Editing a helical minibinder against a DUF4160 protein

A phenylalanine sits on a helix of the target, a DUF4160 domain-containing protein from a Chloroflexota bacterium. The same helix carries a proline, a glycine and a methionine, flanked by charged residues, and a short strand runs nearby. An 83-residue minibinder lays two helices against this site. All structures and outcomes here are computed rather than measured, so read every binding effect as a prediction.

Target sequence: MPELSRFFGIVIRIHFEDHVPPHFHAIYGEFEAEIAIDGPQLLRGSLPPRGFGMTMEWATIHSDELRLAWDLAKAGRPVARIEPLR

Starting binder: SREERLEILKRNMEYFQAQYDAAKARKAAMERYRRRHRQQKKAHGKTKGHPDEGEEELAEELRDLEFILRWYERQYRRLAAAA

A model of the two together, with the target as the first chain:
């Protein structure tokens, strides 16, 4: 899975998957969650609240870039990195 | 569908509400423990002058959960009002 961003111990990755809403993966220590791009909602897995809160802020800022990343992954095309949360 | 989206929001709200309730319970227990054990300590400035790392982490967790819950409440209201 290509890494889109990394910040504060969180790794963001994306890969296309049929039959699920557009989403990305957030990895924070031993936790991994699948989070919907359209309104950052937990779809599967879990994150500690601090990690989820930071991911939610980041995903809200970069919503358009995440939608583009999903569409490129769906098309099998290279996906650009996204700026980390500061 | 709209109903499916509302259901996902409700599940997320319930999940984070449970974490919030558990964190509040842990905070209350910590406060009770400290109250019971304060008179045992010989009071020196270090104990009084330094924040407990566990209290700061718990306060931070509660703030994070409050942010998450408020965000979901807004999304739920917006989606429910679109009917």
């Amino acid at each position: 899975m290509p890494e889109l961003s990394r910040f504060f111990g969180i790794v963001i990755r994306i890969h296309f998957e049929d039959h699920v809403p557009p989403h990305f993966h957030a990895i924070y220590g031993e936790f991994e969650a699948e989070i919907a791009i359209d309104g950052p909602q937990l779809l599967r897995g879990s994150l500690p609240p601090r990690g989820f809160g930071m991911t939610m802020e980041w995903a809200t800022i970069h919503s358009d870039e995440l939608r583009l990343a999903w569409d490129l992954a769906k098309a099998g095309r290279p996906v650009a990195r996204i700026e980390p949360l500061r | 569908s709209r109903e499916e989206r509302l259901e996902i929001l409700k599940r997320n709200m319930e999940y984070f509400q449970a974490q919030y309730d558990a964190a509040k319970a842990r905070k209350a227990a910590m406060e009770r423990y400290r109250r019971r054990h304060r008179q045992q300590k010989k009071a020196h400035g270090k104990t009084k002058g330094h924040p407990d790392e566990g209290e700061e982490e718990l306060a931070e967790e509660l703030r994070d959960l409050e942010f998450i819950l408020r965000w979901y409440e807004r999304q739920y209201r917006r989606l429910a009002a679109a009917a």

On the binder's first helix, L9, N12 and Y15 meet the target strand at Q41 and L42, while F16 touches the phenylalanine, target F52. On the second, I68, W71 and Y72 gather around target M56, and E60 pairs with target R50. Each mutant is compared with its parent, the best design so far.

Y72F has a strongly positive predicted binding outlook. The tyrosine rests against target F52 and M56. Phenylalanine keeps both partners and adds target Q41. Elsewhere, binder I8 reaches target L43, binder L9 gains a backbone hydrogen bond with target Q41, and binder D64 forms a salt bridge with target R50. The edit removes only a hydroxyl, which is probably awkward to bury among these nonpolar side chains. This mutant becomes the parent.

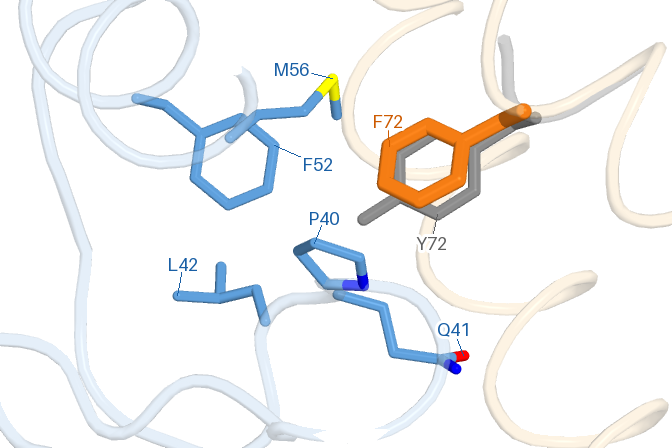
Y72F beside target Q41, F52 and M56, with the old side chain gray, the new one orange and target residues blue. Here and below, any dashes link polar atoms that lie close in one sampled model; a bond that most other predictions lack is treated as absent in the text.

The computed verdict on A25R is essentially unchanged binding. Neither alanine nor arginine keeps in touch with the target from this first-helix position, which may be why the added size and charge matter little. The parent stays.

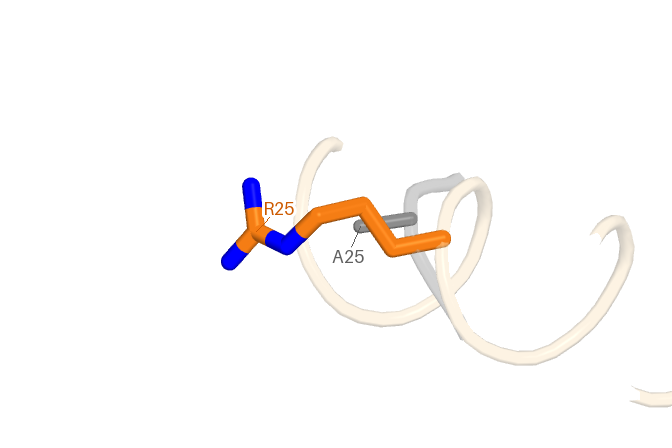
A25R, with no target residue near enough to draw.

With F72M, the binder is predicted to hold the target far less firmly. No reliable bound arrangement emerges, so the new contacts are unknown. Methionine is nonpolar too, but its flexible chain may be a poor substitute for a flat ring against target Q41, F52 and M56. The edit is dropped.

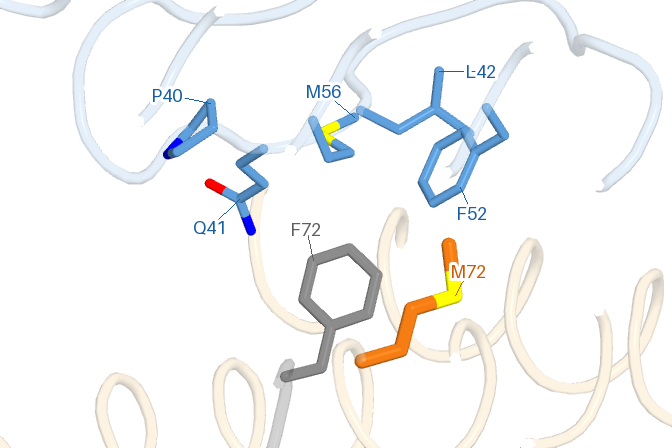
F72M beside target Q41, F52 and M56.

For I8L+Q19M, the predicted binding outlook is positive. Both edits lie on the first helix. Leucine 8 touches target Q41 and L43, as isoleucine does. Glutamine 19 only grazes target P49, whereas methionine settles against it. A nonpolar side chain plausibly suits the proline ring better, though neither edit is tested alone. Both pass into the new parent.

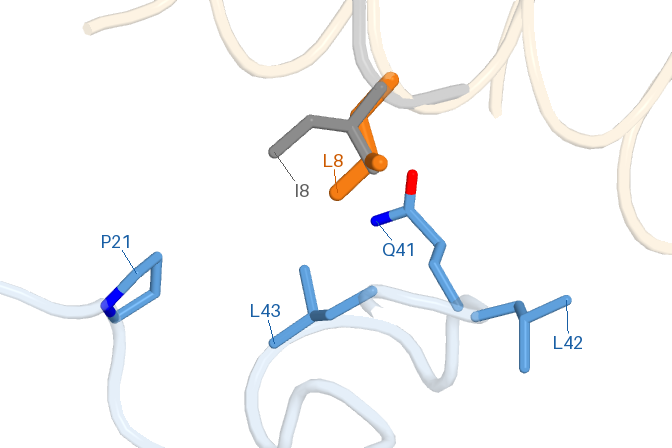
I8L beside target Q41, L42 and L43.

The modeled verdict on D64A+F72P is reduced binding. On the second helix, alanine 64 remains against target P49 and R50 but cannot form the salt bridge. Proline 72 loses the ring's contacts with target Q41, F52 and M56, and proline also tends to disrupt helices. New contacts elsewhere, including a hydrogen bond from binder W71 to target T60, apparently fail to compensate. Neither edit is kept.

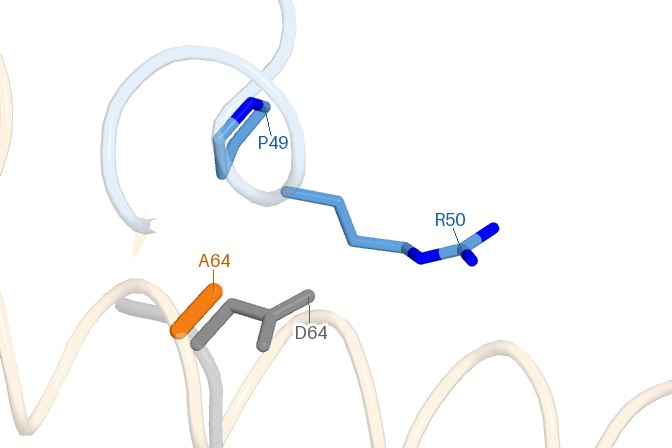
D64A beside target P49 and R50.

With N12K+W71L, the binder is expected to hold the target much more weakly, and it cannot be placed with confidence. In the parent, N12 hydrogen-bonds to the backbone of target L42, and W71 covers target G39, P40 and M56. Lysine may be too long to reproduce that bond, and leucine offers less surface than tryptophan. Either could be responsible, and the parent stands.

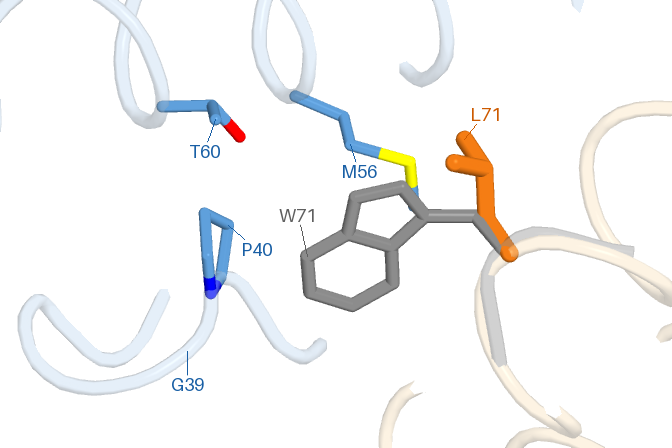
W71L laid onto the parent's pose, near target G39, P40, M56 and T60.

The computed outlook for D64A+L65N is neutral. Both second-helix positions still touch target P49, although position 64 lets go of target R50. Binder Y15 gains contacts with target S46 and L47, while binder L9 loses its hydrogen bond. The salt bridge thus looks dispensable, which points to proline as the likelier problem in D64A+F72P. The parent is retained.

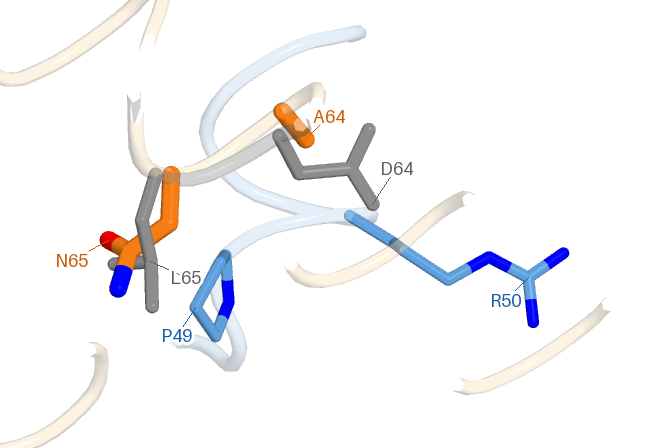
D64A+L65N beside target P49 and R50.

The predicted verdict on I68V is sharply reduced binding. From the second helix, isoleucine spans target P49, F52 and G53. Valine, one carbon smaller, no longer reaches G53. Glycine has no side chain, so it leaves a hollow that the longer residue probably fills. The effect spreads to the first helix, where L9 and N12 lose their hydrogen bonds to the target strand. Isoleucine stays.

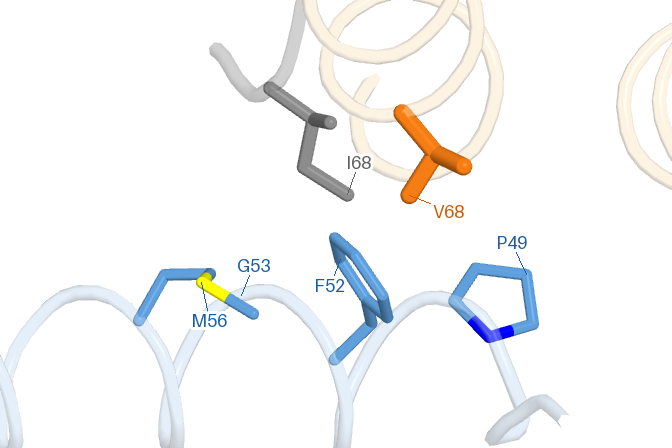
I68V beside target P49, F52, G53 and M56.

With R11K+E61V, the modeled binder holds the target about as firmly as before. On the first helix, lysine gives up arginine's glancing contact with target L43. On the second, valine only brushes target P49, as glutamate does. Both positions seem too peripheral for these edits to matter, and neither edit is carried forward.

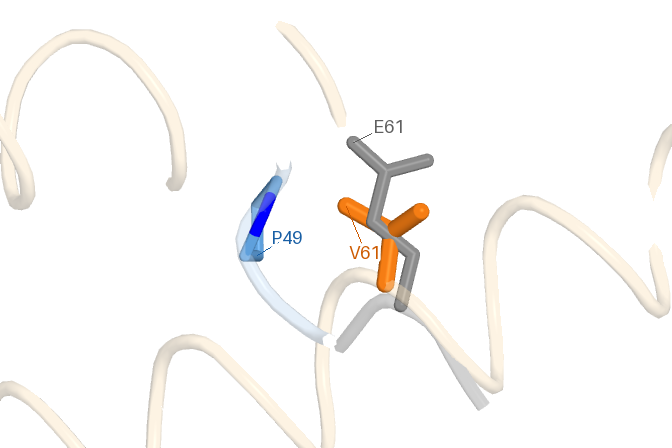
E61V beside target P49.

E61R+W71Y has a neutral predicted outlook. Arginine 61 leans on target P49, while tyrosine 71 keeps target M56 but gives up the loop residues G39 and P40. Binder F67 also reaches target G53. Tryptophan's full bulk appears unnecessary, although gains and losses could be canceling. The parent remains.

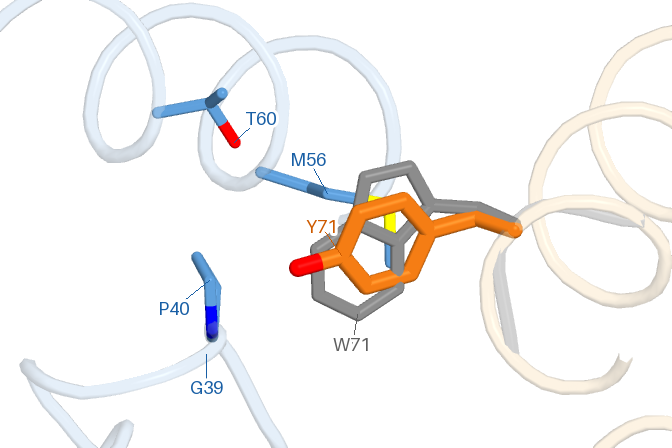
W71Y beside target G39, P40, M56 and T60.

The computed verdict on L9N+F72W is greatly reduced binding, with no trustworthy complex to inspect. Asparagine replaces a leucine that lies against target Q41, and tryptophan may be too large for the space beside target F52 and M56. Their effects cannot be separated, and both are discarded.

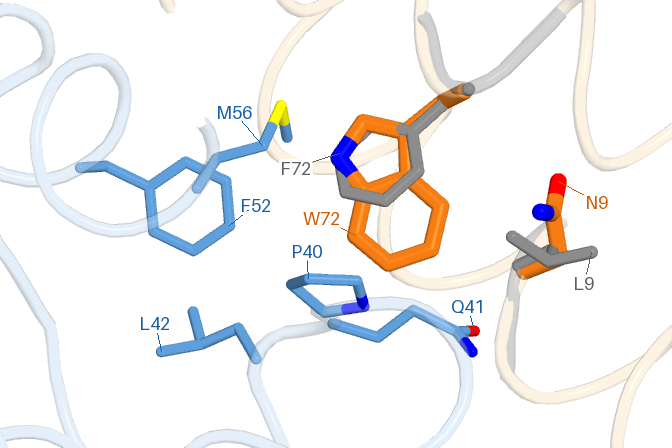
L9N+F72W laid onto the parent's pose, near target Q41, F52 and M56.

With L8F+Y15L, the predicted hold on the target is far weaker, and the binder's placement is uncertain. In the parent, these residues line the target strand, L8 against Q41 and L43, and Y15 against L42. A ring at position 8 might crowd the strand, or losing the ring at 15 might leave a gap. The mutant is set aside.

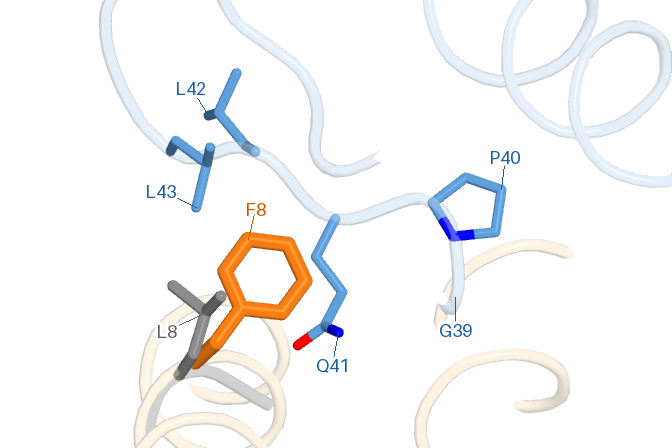
L8F laid onto the parent's pose, near target Q41, L42 and L43.

For D64E+F72N, the modeled outlook is strongly negative, and no dependable pose results. Glutamate preserves the negative charge facing target R50, with a longer reach. Asparagine puts a small polar group where a ring meets target F52 and M56. Given the earlier mutants at these positions, F72N is the likelier cause, though it is not isolated. The parent stays.

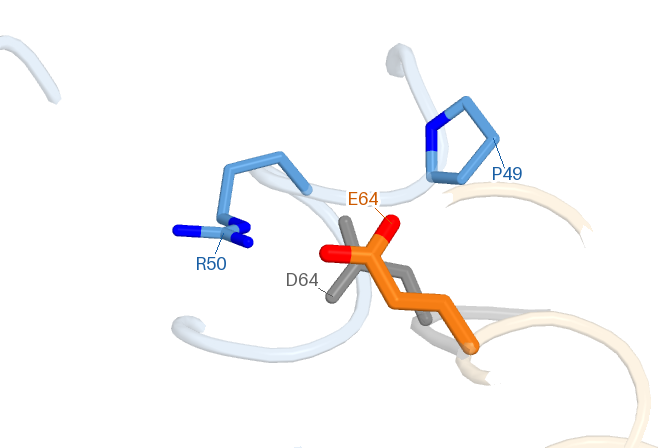
D64E laid onto the parent's pose, near target P49 and R50.

The predicted verdict on L9I is little change in binding. Isoleucine still rests on target Q41, although the backbone hydrogen bond disappears. This suggests that the bond contributes little and that a similar nonpolar side chain serves equally well. Leucine is kept.

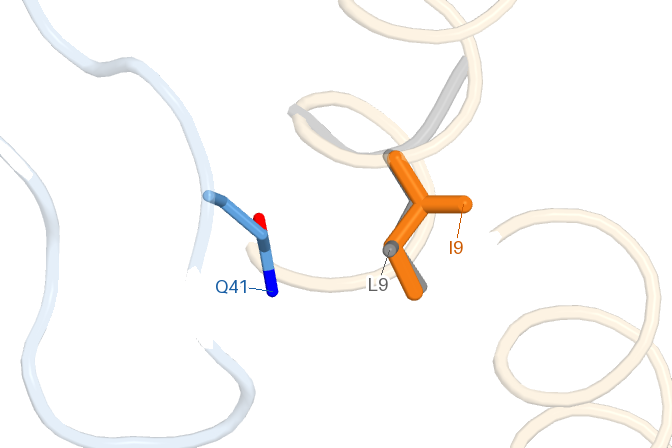
L9I beside target Q41.

With E60Y+W71Q, the binder is predicted to hold the target more firmly. Position 60 loses its salt bridge to target R50, and the tyrosine finds no lasting partner. Glutamine 71 keeps target M56 but releases G39 and P40. Binder Q75 now meets target G39 and hydrogen-bonds to its backbone, binder F67 reaches target G53, and binder L9 leaves target Q41. Removing tryptophan may make room for Q75 at the loop, but the contacts do not settle which edit helps. This mutant becomes the parent.

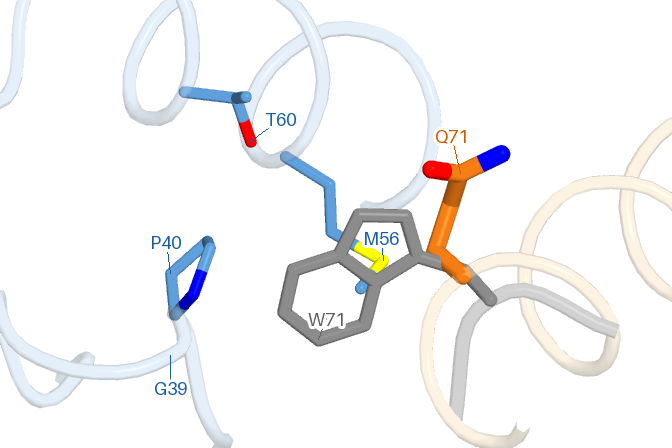
W71Q beside target G39, P40, M56 and T60.

I68T+Q71R has a strongly negative computed outlook, and the binder sits differently on the target. Isoleucine 68 touches target P49, F52, G53 and M56, whereas the smaller, polar threonine retains only G53. Arginine 71 trades target M56 for a salt bridge with target E57 and a hydrogen bond to the backbone of target R86. As with I68V, lost nonpolar packing is a plausible cause, though arginine may also draw the binder out of place. Neither edit is kept.

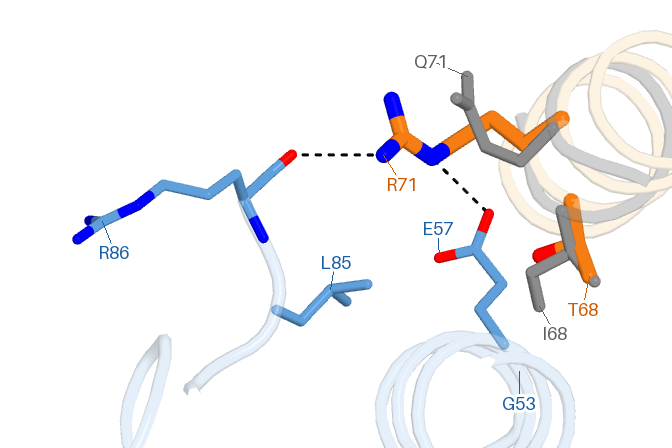
I68T+Q71R with the parent laid onto the new pose, near target G53, E57, L85 and R86.

The modeled verdict on A43I is essentially unchanged binding. Neither side chain at this first-helix position makes lasting contact with the target, so the extra nonpolar surface presumably has nothing to engage. The parent stands.

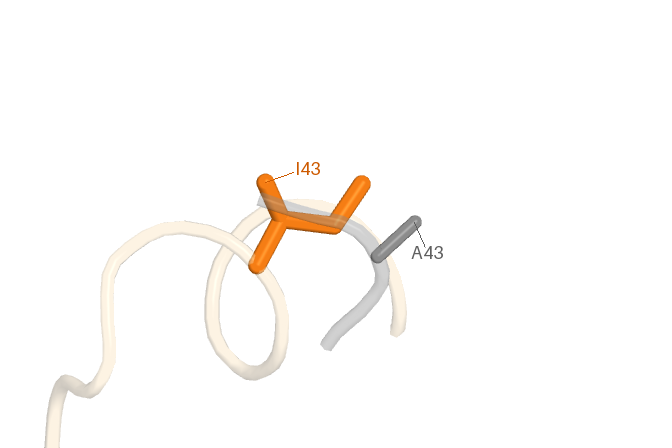
A43I with the parent laid onto the new pose and no target residue near enough to draw.

The best design overall is I8L+Q19M+E60Y+W71Q+Y72F. It is predicted to bind far better than the starting binder, and its interface is modeled with confidence.

Final binder: SREERLELLKRNMEYFQAMYDAAKARKAAMERYRRRHRQQKKAHGKTKGHPDEGEEELAYELRDLEFILRQFERQYRRLAAAA

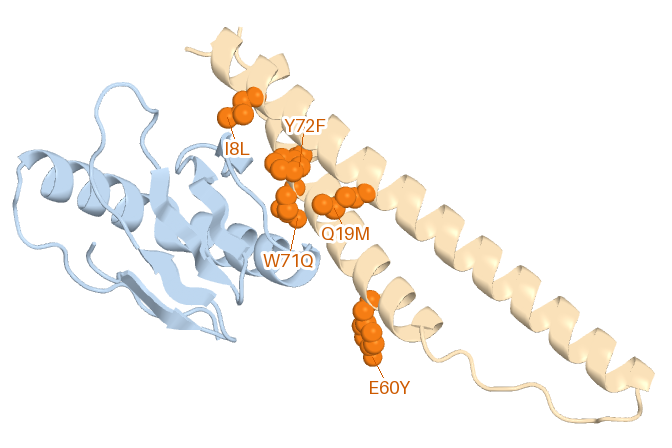
The final complex, with the target pale blue, the binder pale orange and side chains that differ from the start as orange spheres.

Against this target, the predictions favor closely fitted nonpolar side chains over the helix bearing P49, F52, G53 and M56. The clearest preferences are at binder positions 68 and 72. Isoleucine at 68 fares much better than valine, and phenylalanine at 72 much better than tyrosine or methionine. Paired edits also argue against threonine at 68 and against proline, tryptophan or asparagine at 72. In the best design, binder F16, M19 and F67 extend this nonpolar cover.

Along the target strand from Q41 to L43, the favored binder has leucine at 8, tyrosine at 15 and an asparagine at 12 that hydrogen-bonds to the backbone. Mutants replacing these fare poorly, though each carries two edits. Near the target's G39 and P40 loop, the predictions accept glutamine at binder position 71, with binder Q75 supplying hydrogen bonds to the loop backbone. Individual salt bridges to target R50 appear expendable, and lone edits away from the interface bring no predicted gain. Above all, the predictions favor keeping the size, shape and nonpolar character of binder I68 and F72.